A minibinder against a CBS domain-containing protein

An arginine stands on a loop of the target, a CBS domain-containing protein from Candidatus Competibacteraceae. Its charged tip can pair with acids, while its flat face and long stem can rest against aromatic rings. Beyond it, the site extends across largely hydrophobic helices and further loops.

Target sequence: MTAKTLMNPNPMTLSPSDTVAIAADRILQHHLRHLPVVDAQGHYLGTFSVYSLLKLTLPKAVLDKHGLDNVSFVTEHVAHLAQRFGGRRDEPVTNWLNIHEVAHPETPAMEIMLLMLHGRTTSVPVVNKENGRLEGIVSFWDVLEKVRGENA

Starting binder, 71 residues: MTEEEAIEEIKRYLEQARNTDDEEERKKLMTKTLVLLALYGGDGNEEYYDLIDENWDLISEDFRKGMNGGQ

Structure prediction before any mutation:
Amino acid sequence: MTAKTLMNPNPMTLSPSDTVAIAADRILQHHLRHLPVVDAQGHYLGTFSVYSLLKLTLPKAVLDKHGLDNVSFVTEHVAHLAQRFGGRRDEPVTNWLNIHEVAHPETPAMEIMLLMLHGRTTSVPVVNKENGRLEGIVSFWDVLEKVRGENA
Amino acid sequence: MTEEEAIEEIKRYLEQARNTDDEEERKKLMTKTLVLLALYGGDGNEEYYDLIDENWDLISEDFRKGMNGGQ
Repeated sequence: MTAKTLMNPNPMTLSPSDTVAIAADRILQHHLRHLPVVDAQGHYLGTFSVYSLLKLTLPKAVLDKHGLDNVSFVTEHVAHLAQRFGGRRDEPVTNWLNIHEVAHPETPAMEIMLLMLHGRTTSVPVVNKENGRLEGIVSFWDVLEKVRGENA
Repeated sequence: MTEEEAIEEIKRYLEQARNTDDEEERKKLMTKTLVLLALYGGDGNEEYYDLIDENWDLISEDFRKGMNGGQ
């Protein structure tokens, strides 16, 4: 069982020119966790996710390793998270990409699970090793759905 | 803070946020929740995504408001 057999070969994607607003709307409308960003030739550039949205709504001071020490202070002074999002809604998604380790179509399932554990992610893009094109996404939920669907 | 401690705090804040009638208290609890998710989320623990999925209404609220121009 490899990434090719496990992956969703037709994920919803974003282009590099898509805005944060477009990405947020798709995440909100479809209740998505991740949206890969691909260029016009299909090259994988990175992933825009729910965590991208969280990070762009918060001050940088909160996002460092000591942010929890500052949470009480931040909650007293962080006003209007909706307004923070609104101020950035027209930025390109490429400003907020998460760069993660990728799998290739031939990558065995066990290595994909290790990539998820090591990369601290629930989604692994499947990228063609020779040309960098996105071929699909393997998510932990997609694996579970395939196992459950085979047993149902 | 450990991953397990972060998860337990997120659960506690979300439960409190659902049970309060005080809008300012709910905002503070949700801010704390979003901070912990931003710092600890995506660590290979599916429980963060389960918490996000189960509480999508609360977590997505500020994004929806920002899409509407801050109404």

This arginine, target R33, begins in salt bridges with E46 and D53 of the binder's third helix. The binder's second helix lies against target L54, L58 and V62, and the loop between these helices makes backbone hydrogen bonds to target Y51 and R120. All structures and binding effects here are model predictions, and experiments might show something different. Each step is compared with the working design, the best variant up to that point.

The first step, E46Q in the third helix, is predicted to bind worse. Glutamate forms a salt bridge with target R33, whereas the position of the glutamine is uncertain. Loss of the charge is a plausible cause, and E46 stays.

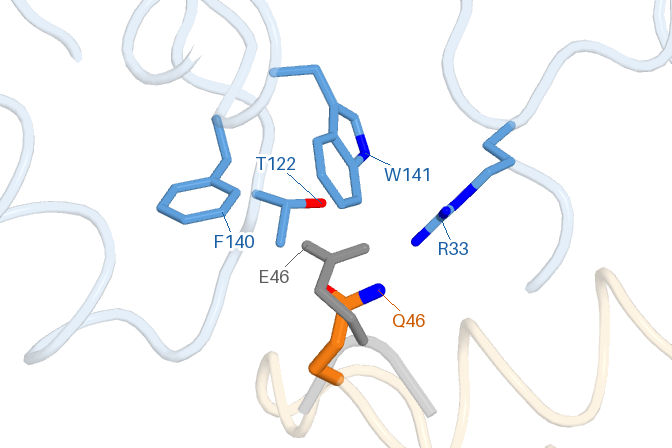
E46Q near target R33, T122, F140 and W141, with the old side chain gray, the new one orange and target residues blue. Throughout, dashed lines are the polar contacts of just the one model drawn; only those that persist from model to model count as bonds in the text.

With Y49W, a turn along the same helix, predicted affinity rises sharply. Tyrosine lies against target R33 and Y51 and hydrogen-bonds to H34. Tryptophan gives up that bond but spreads across target R33, H34, V50 and Y51, suggesting that its ring fits this patch better. Elsewhere, binder D43 gains a backbone hydrogen bond to target T122, and the second helix loses some packing. W49 enters the working design.

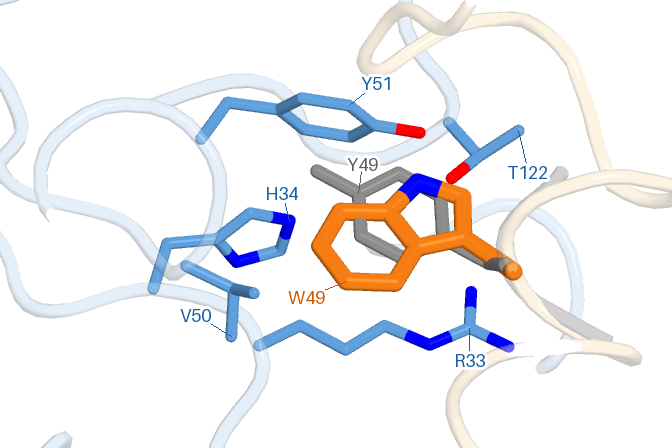
Y49W among target R33, H34, V50 and Y51.

Swapping in F63I, farther down the third helix, leaves predicted binding about the same. The phenyl ring reaches target L28, L53, L54 and T57, while isoleucine retains only L28. New contacts from binder V35 and M67 to target V78 and V20, respectively, may compensate. The working design keeps F63.

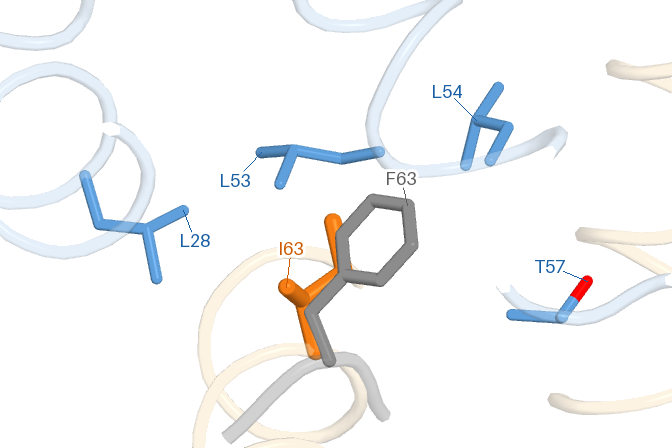
F63I beside target L28, L53, L54 and T57.

In the connecting loop, G44Q is predicted to destabilize the complex greatly. Glutamine preserves a backbone hydrogen bond to target R120 and adds packing against G119 and R120, but the neighboring binder residue D43 loses its hold on target T121 and T122. The new side chain may disturb a loop arrangement that glycine adopts easily, and it is not kept.

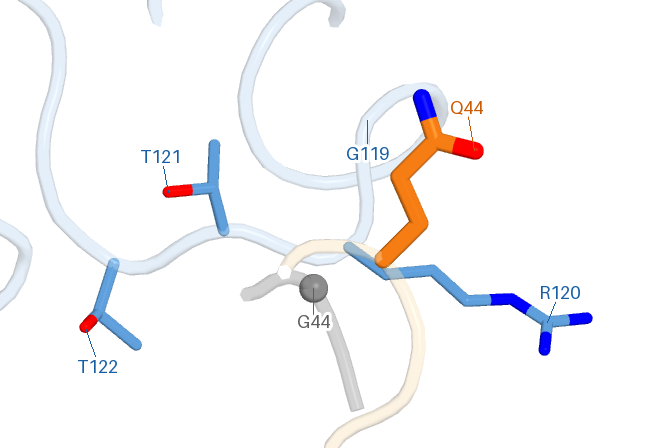
G44Q alongside target G119, R120, T121 and T122.

E46Q returns, now in the presence of W49, and the predicted effect is strongly negative. Glutamine still hydrogen-bonds to target R33, but the salt bridge and the packing against target T122 disappear, as does binder D43's bond to that threonine. A neutral amide appears to be a poor substitute for an acid here, despite its similar shape. E46 is retained.

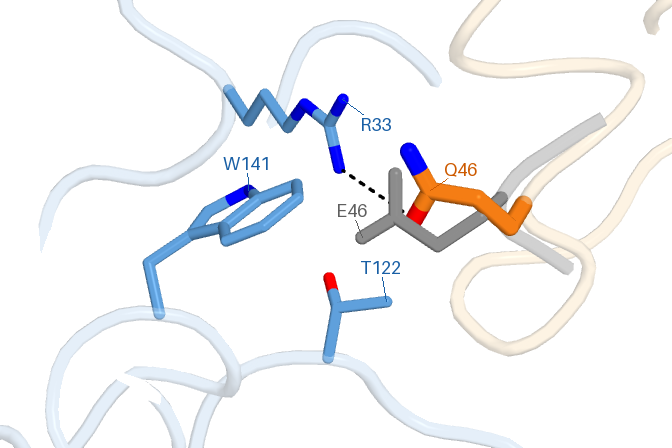
E46Q with target R33, T122 and W141.

The swap L37I, in the second helix, is expected to hurt. Leucine only grazes target Y51 and L54, and isoleucine settles against both. However, binder L39 parts from target L68, and binder I52 from target V50. Branching close to the backbone may shift the neighboring packing enough to outweigh the local gain, and leucine remains.

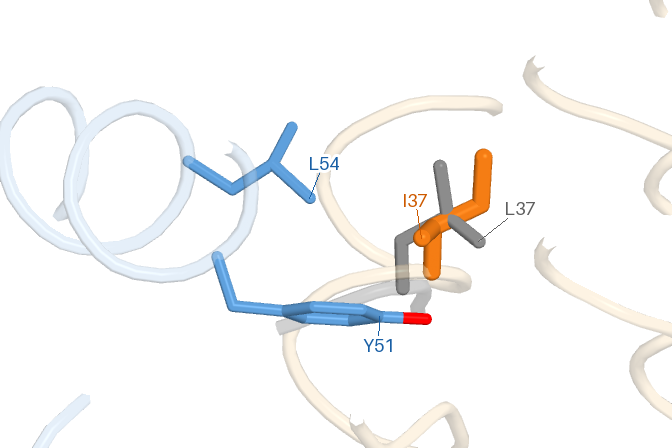
L37I next to target Y51 and L54.

G66I, toward the end of the third helix, is predicted to stabilize the complex. Glycine scarcely reaches target F85 and G86, whereas isoleucine nestles against target L81, A82 and F85. Binder T31 and A38 also pick up contacts. The likely benefit is burial of a hydrophobic patch, perhaps aided by removing a flexible glycine from a helix. I66 is carried forward.

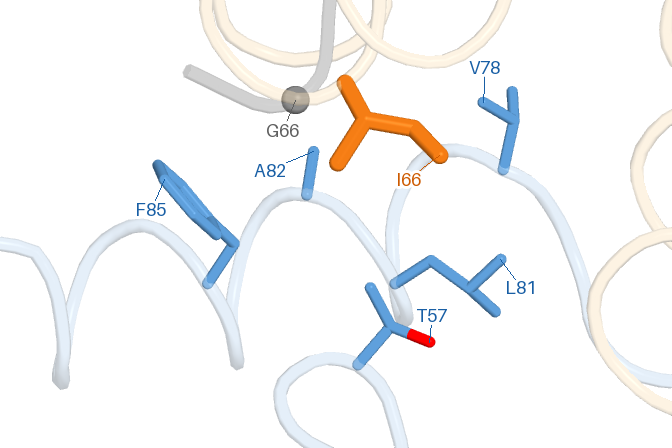
G66I facing target V78, L81, A82 and F85.

Predicted affinity holds roughly steady with L34I in the second helix. Both isomers touch target L54, and isoleucine also reaches L81. The added contact brings no evident advantage, so L34 stays.

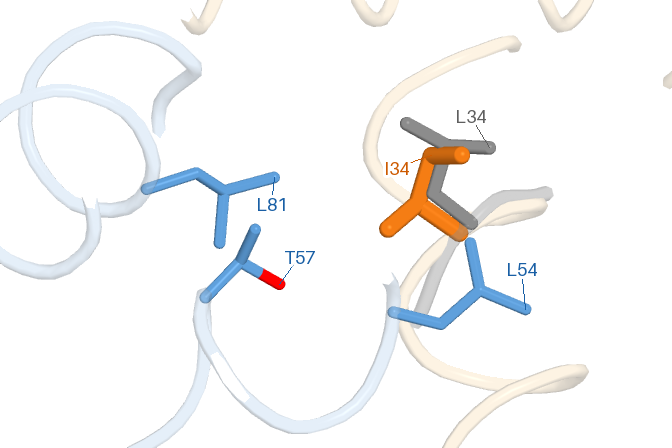
L34I near target L54, T57 and L81.

For I52W, in the third helix, predicted affinity falls steeply. Isoleucine sits against target V50 and Y51, while tryptophan trades Y51 for L54. Around it, binder G42 loses its backbone hydrogen bond to target Y51, binder W49 leaves target H34, and binder L34 leaves target L54. The indole seems too bulky for this position, and the swap is dropped.

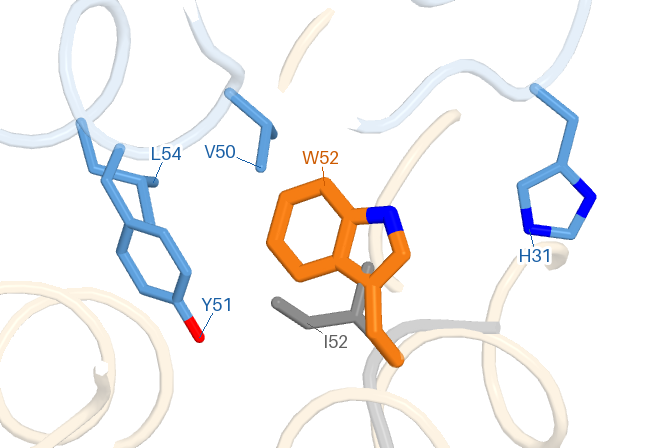
I52W among target H31, V50, Y51 and L54.

One turn farther on, W56F has essentially no predicted effect. Tryptophan covers target I27, L28, H31 and V50. Phenylalanine keeps L28 and H31, although binder D53 no longer leans on that histidine. A smaller aromatic ring apparently suffices, but without a gain the working design keeps W56.

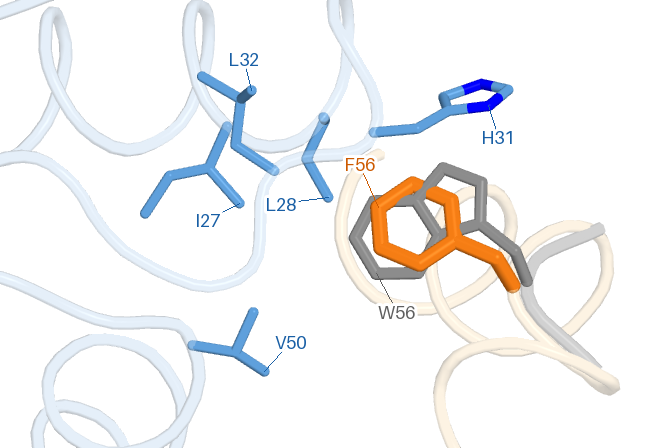
W56F against target I27, L28, H31 and V50.

The next step combines L39R, G44H and F63L, and the variant is predicted to bind about as well. In the second helix, arginine exchanges leucine's contact with target L58 for packing against L63 and hydrogen bonds to the backbone of target V62 and L68. The loop histidine loses glycine's bond to target R120 and meets target H100, while binder D43 finds new partners in target S49 and N98. Leucine at binder position 63 keeps only target L28. Gains and losses may cancel, but their separate effects are unknown, and none of the swaps is adopted.

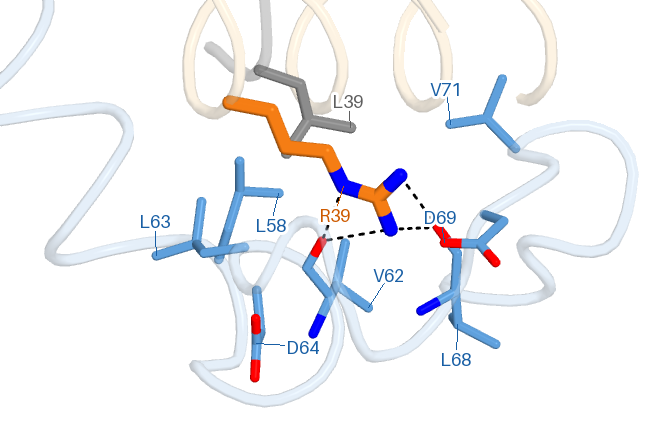
L39R with target L58, V62, L63 and L68.

L34V is neutral for predicted binding. Like isoleucine at this second-helix position, valine maintains the contact with target L54 and adds L81. The position seems to accept several aliphatic shapes, and leucine is left in place.

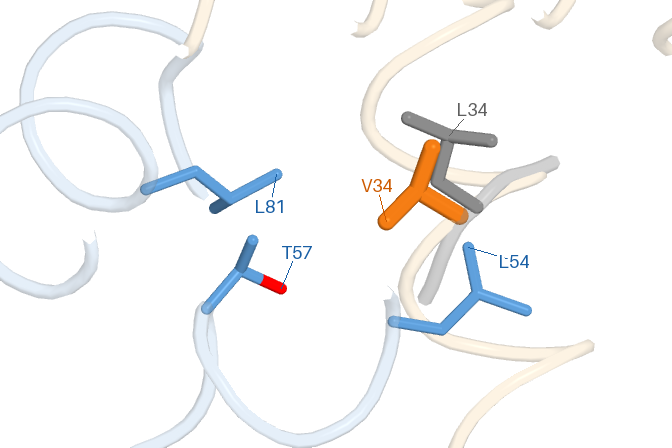
L34V beside target L54, T57 and L81.

Nearby, L36M is expected neither to help nor to hurt. Leucine merely brushes target V74, and methionine finds no lasting partner, as suits a position at the margin of the interface. Binder L39 loses contact with target L58 at no apparent cost. The working design is unchanged.

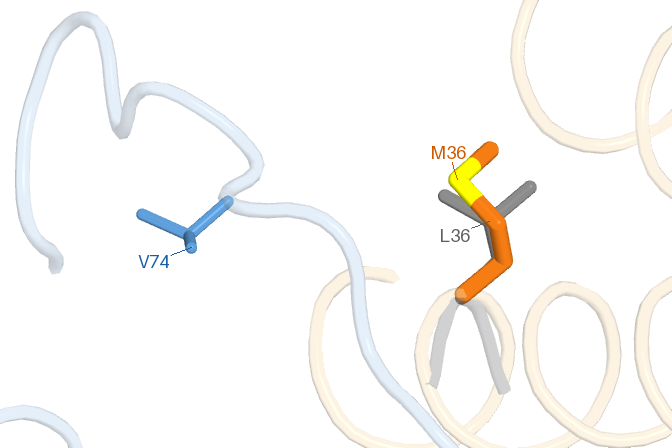
L36M near target V74.

Back in the third helix, W49H makes little difference to predicted affinity. Histidine covers less surface than tryptophan, but it stays against target R33 and hydrogen-bonds to both R33 and Y51. These bonds may offset the lost packing and the loss of binder G42's bond to target Y51. Since tyrosine fares much worse than tryptophan in an earlier background, ring size alone is unlikely to explain this position. W49 stays.

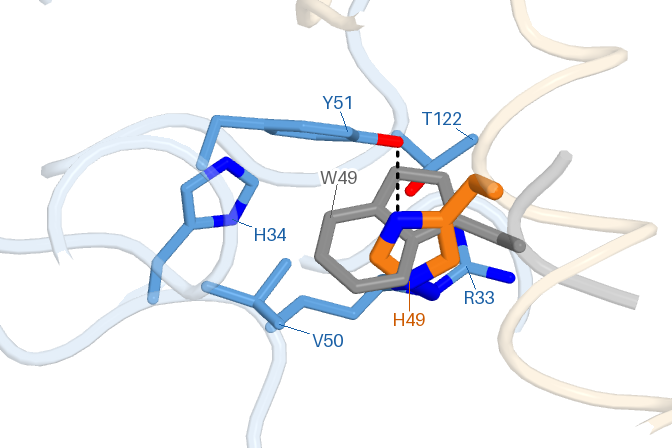
W49H among target R33, H34, V50 and Y51.

The predicted effect of G41E, in the connecting loop, is negative. Glycine lies just within reach of target Y51, whereas glutamate hydrogen-bonds to target H66 and the backbone of G67. Meanwhile, binder W49 and I52 both lose their packing against target Y51. The new bonds may draw the binder away from a more valuable patch, and glycine is retained.

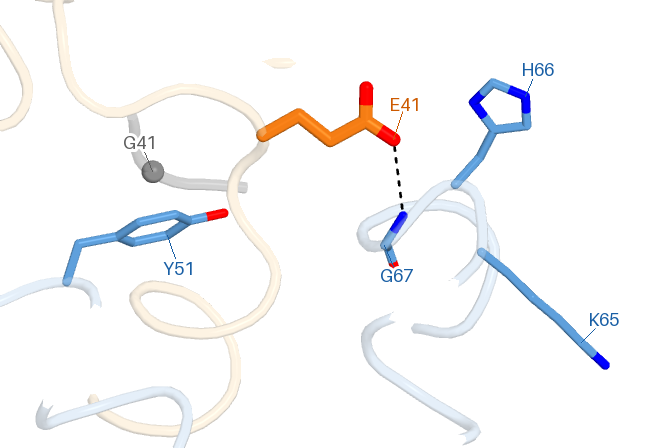
G41E with target Y51, K65, H66 and G67, the old binder overlaid on the new pose.

Shortening a third-helix side chain with I66V leaves the predicted stability of the complex much as it was. Valine still meets target L81 and A82, though it falls short of F85. Partial coverage of this patch appears to be enough, but with nothing gained I66 remains.

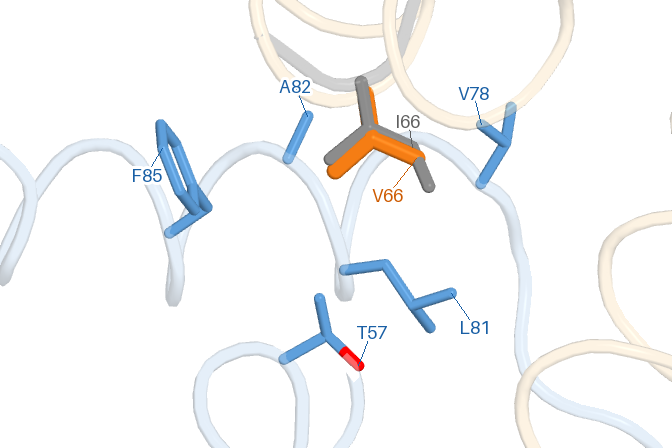
I66V facing target V78, L81, A82 and F85.

Made together, K27D, L39R and D62I give a variant that is predicted to bind better. In the second helix, lysine has no stable partner, and the aspartate replacing it only skims target V78. Arginine leaves leucine's contact with target L58 to lie along K65 and V71, hydrogen-bonding to the backbone of target K65 and L68. In the third helix, isoleucine replaces an unengaged aspartate and rests on target V78. Arginine suits a loop's exposed carbonyls and isoleucine suits a nonpolar surface, but no single swap can be credited. All three join the working design.

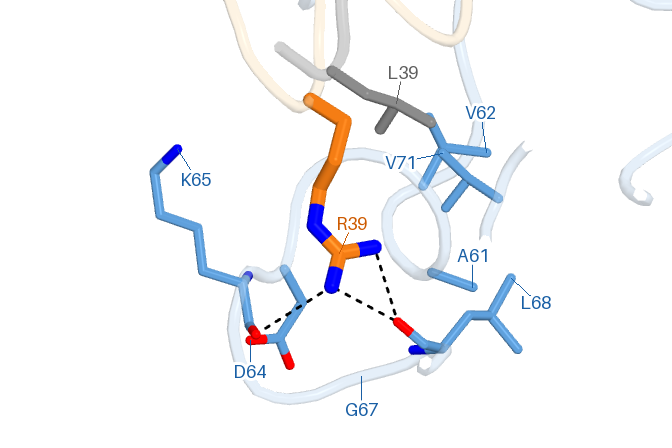
L39R beside target V62, K65, L68 and V71.

At the binder's amino terminus, M1G produces no appreciable change in predicted binding. Methionine makes only glancing contact with target D69, N70 and S72, and glycine makes none that persists. Binder R39 loses some contacts while D27, K32 and L36 gain others. M1 is kept.

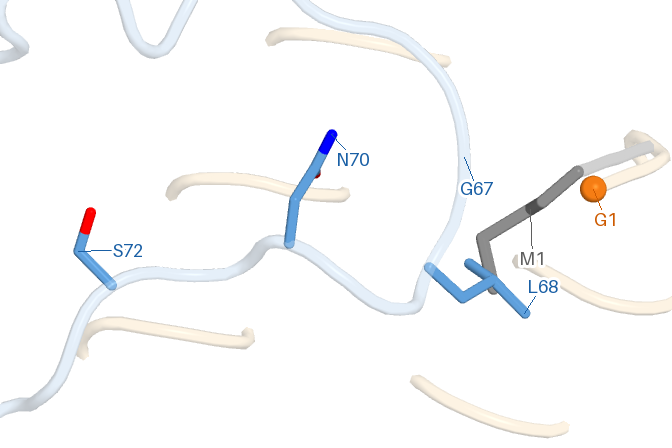
M1G near target G67, L68, N70 and S72.

The best variant in the series carries K27D, L39R, Y49W, D62I and G66I. It is predicted to bind far better than the start, and its interface is modelled with confidence.

Final binder: MTEEEAIEEIKRYLEQARNTDDEEERDKLMTKTLVLLARYGGDGNEEYWDLIDENWDLISEIFRKIMNGGQ

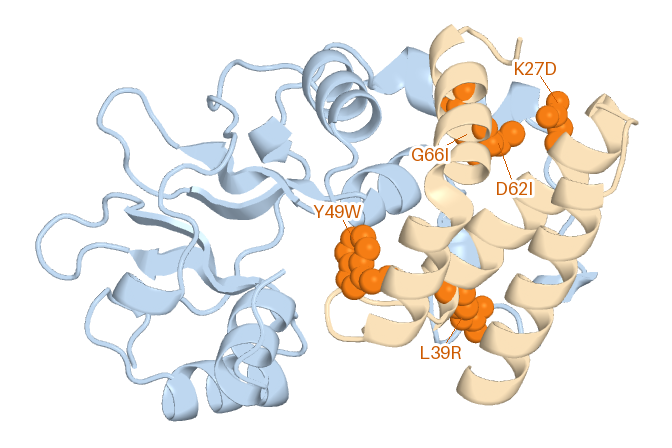
The whole final complex, with the target pale blue, the binder pale orange and side chains that differ from the start as orange spheres.

The predictions favor a binder that surrounds target R33 and stays close to target Y51. That means an acid at binder position 46, tryptophan or histidine at 49, and a compact hydrophobic residue such as isoleucine at 52. Binder D53 also pairs with the arginine, although no swap tests it. Along the target's hydrophobic helices, binder position 66 does well with isoleucine or valine, 56 accepts tryptophan or phenylalanine, and 34 and 63 tolerate several nonpolar shapes. Binder D27, R39 and I62 are favored as a set, while positions 1 and 36 appear to matter little.

The predictions argue against neutralizing binder E46, crowding position 52 with tryptophan, or placing isoleucine at 37. In the connecting loop, glycine is preferred to glutamate at 41 and to glutamine at 44, although histidine at 44 is tolerated alongside other swaps. New contacts are best judged by what they displace, especially the packing around target Y51 and the binder loop's backbone bond to target T122.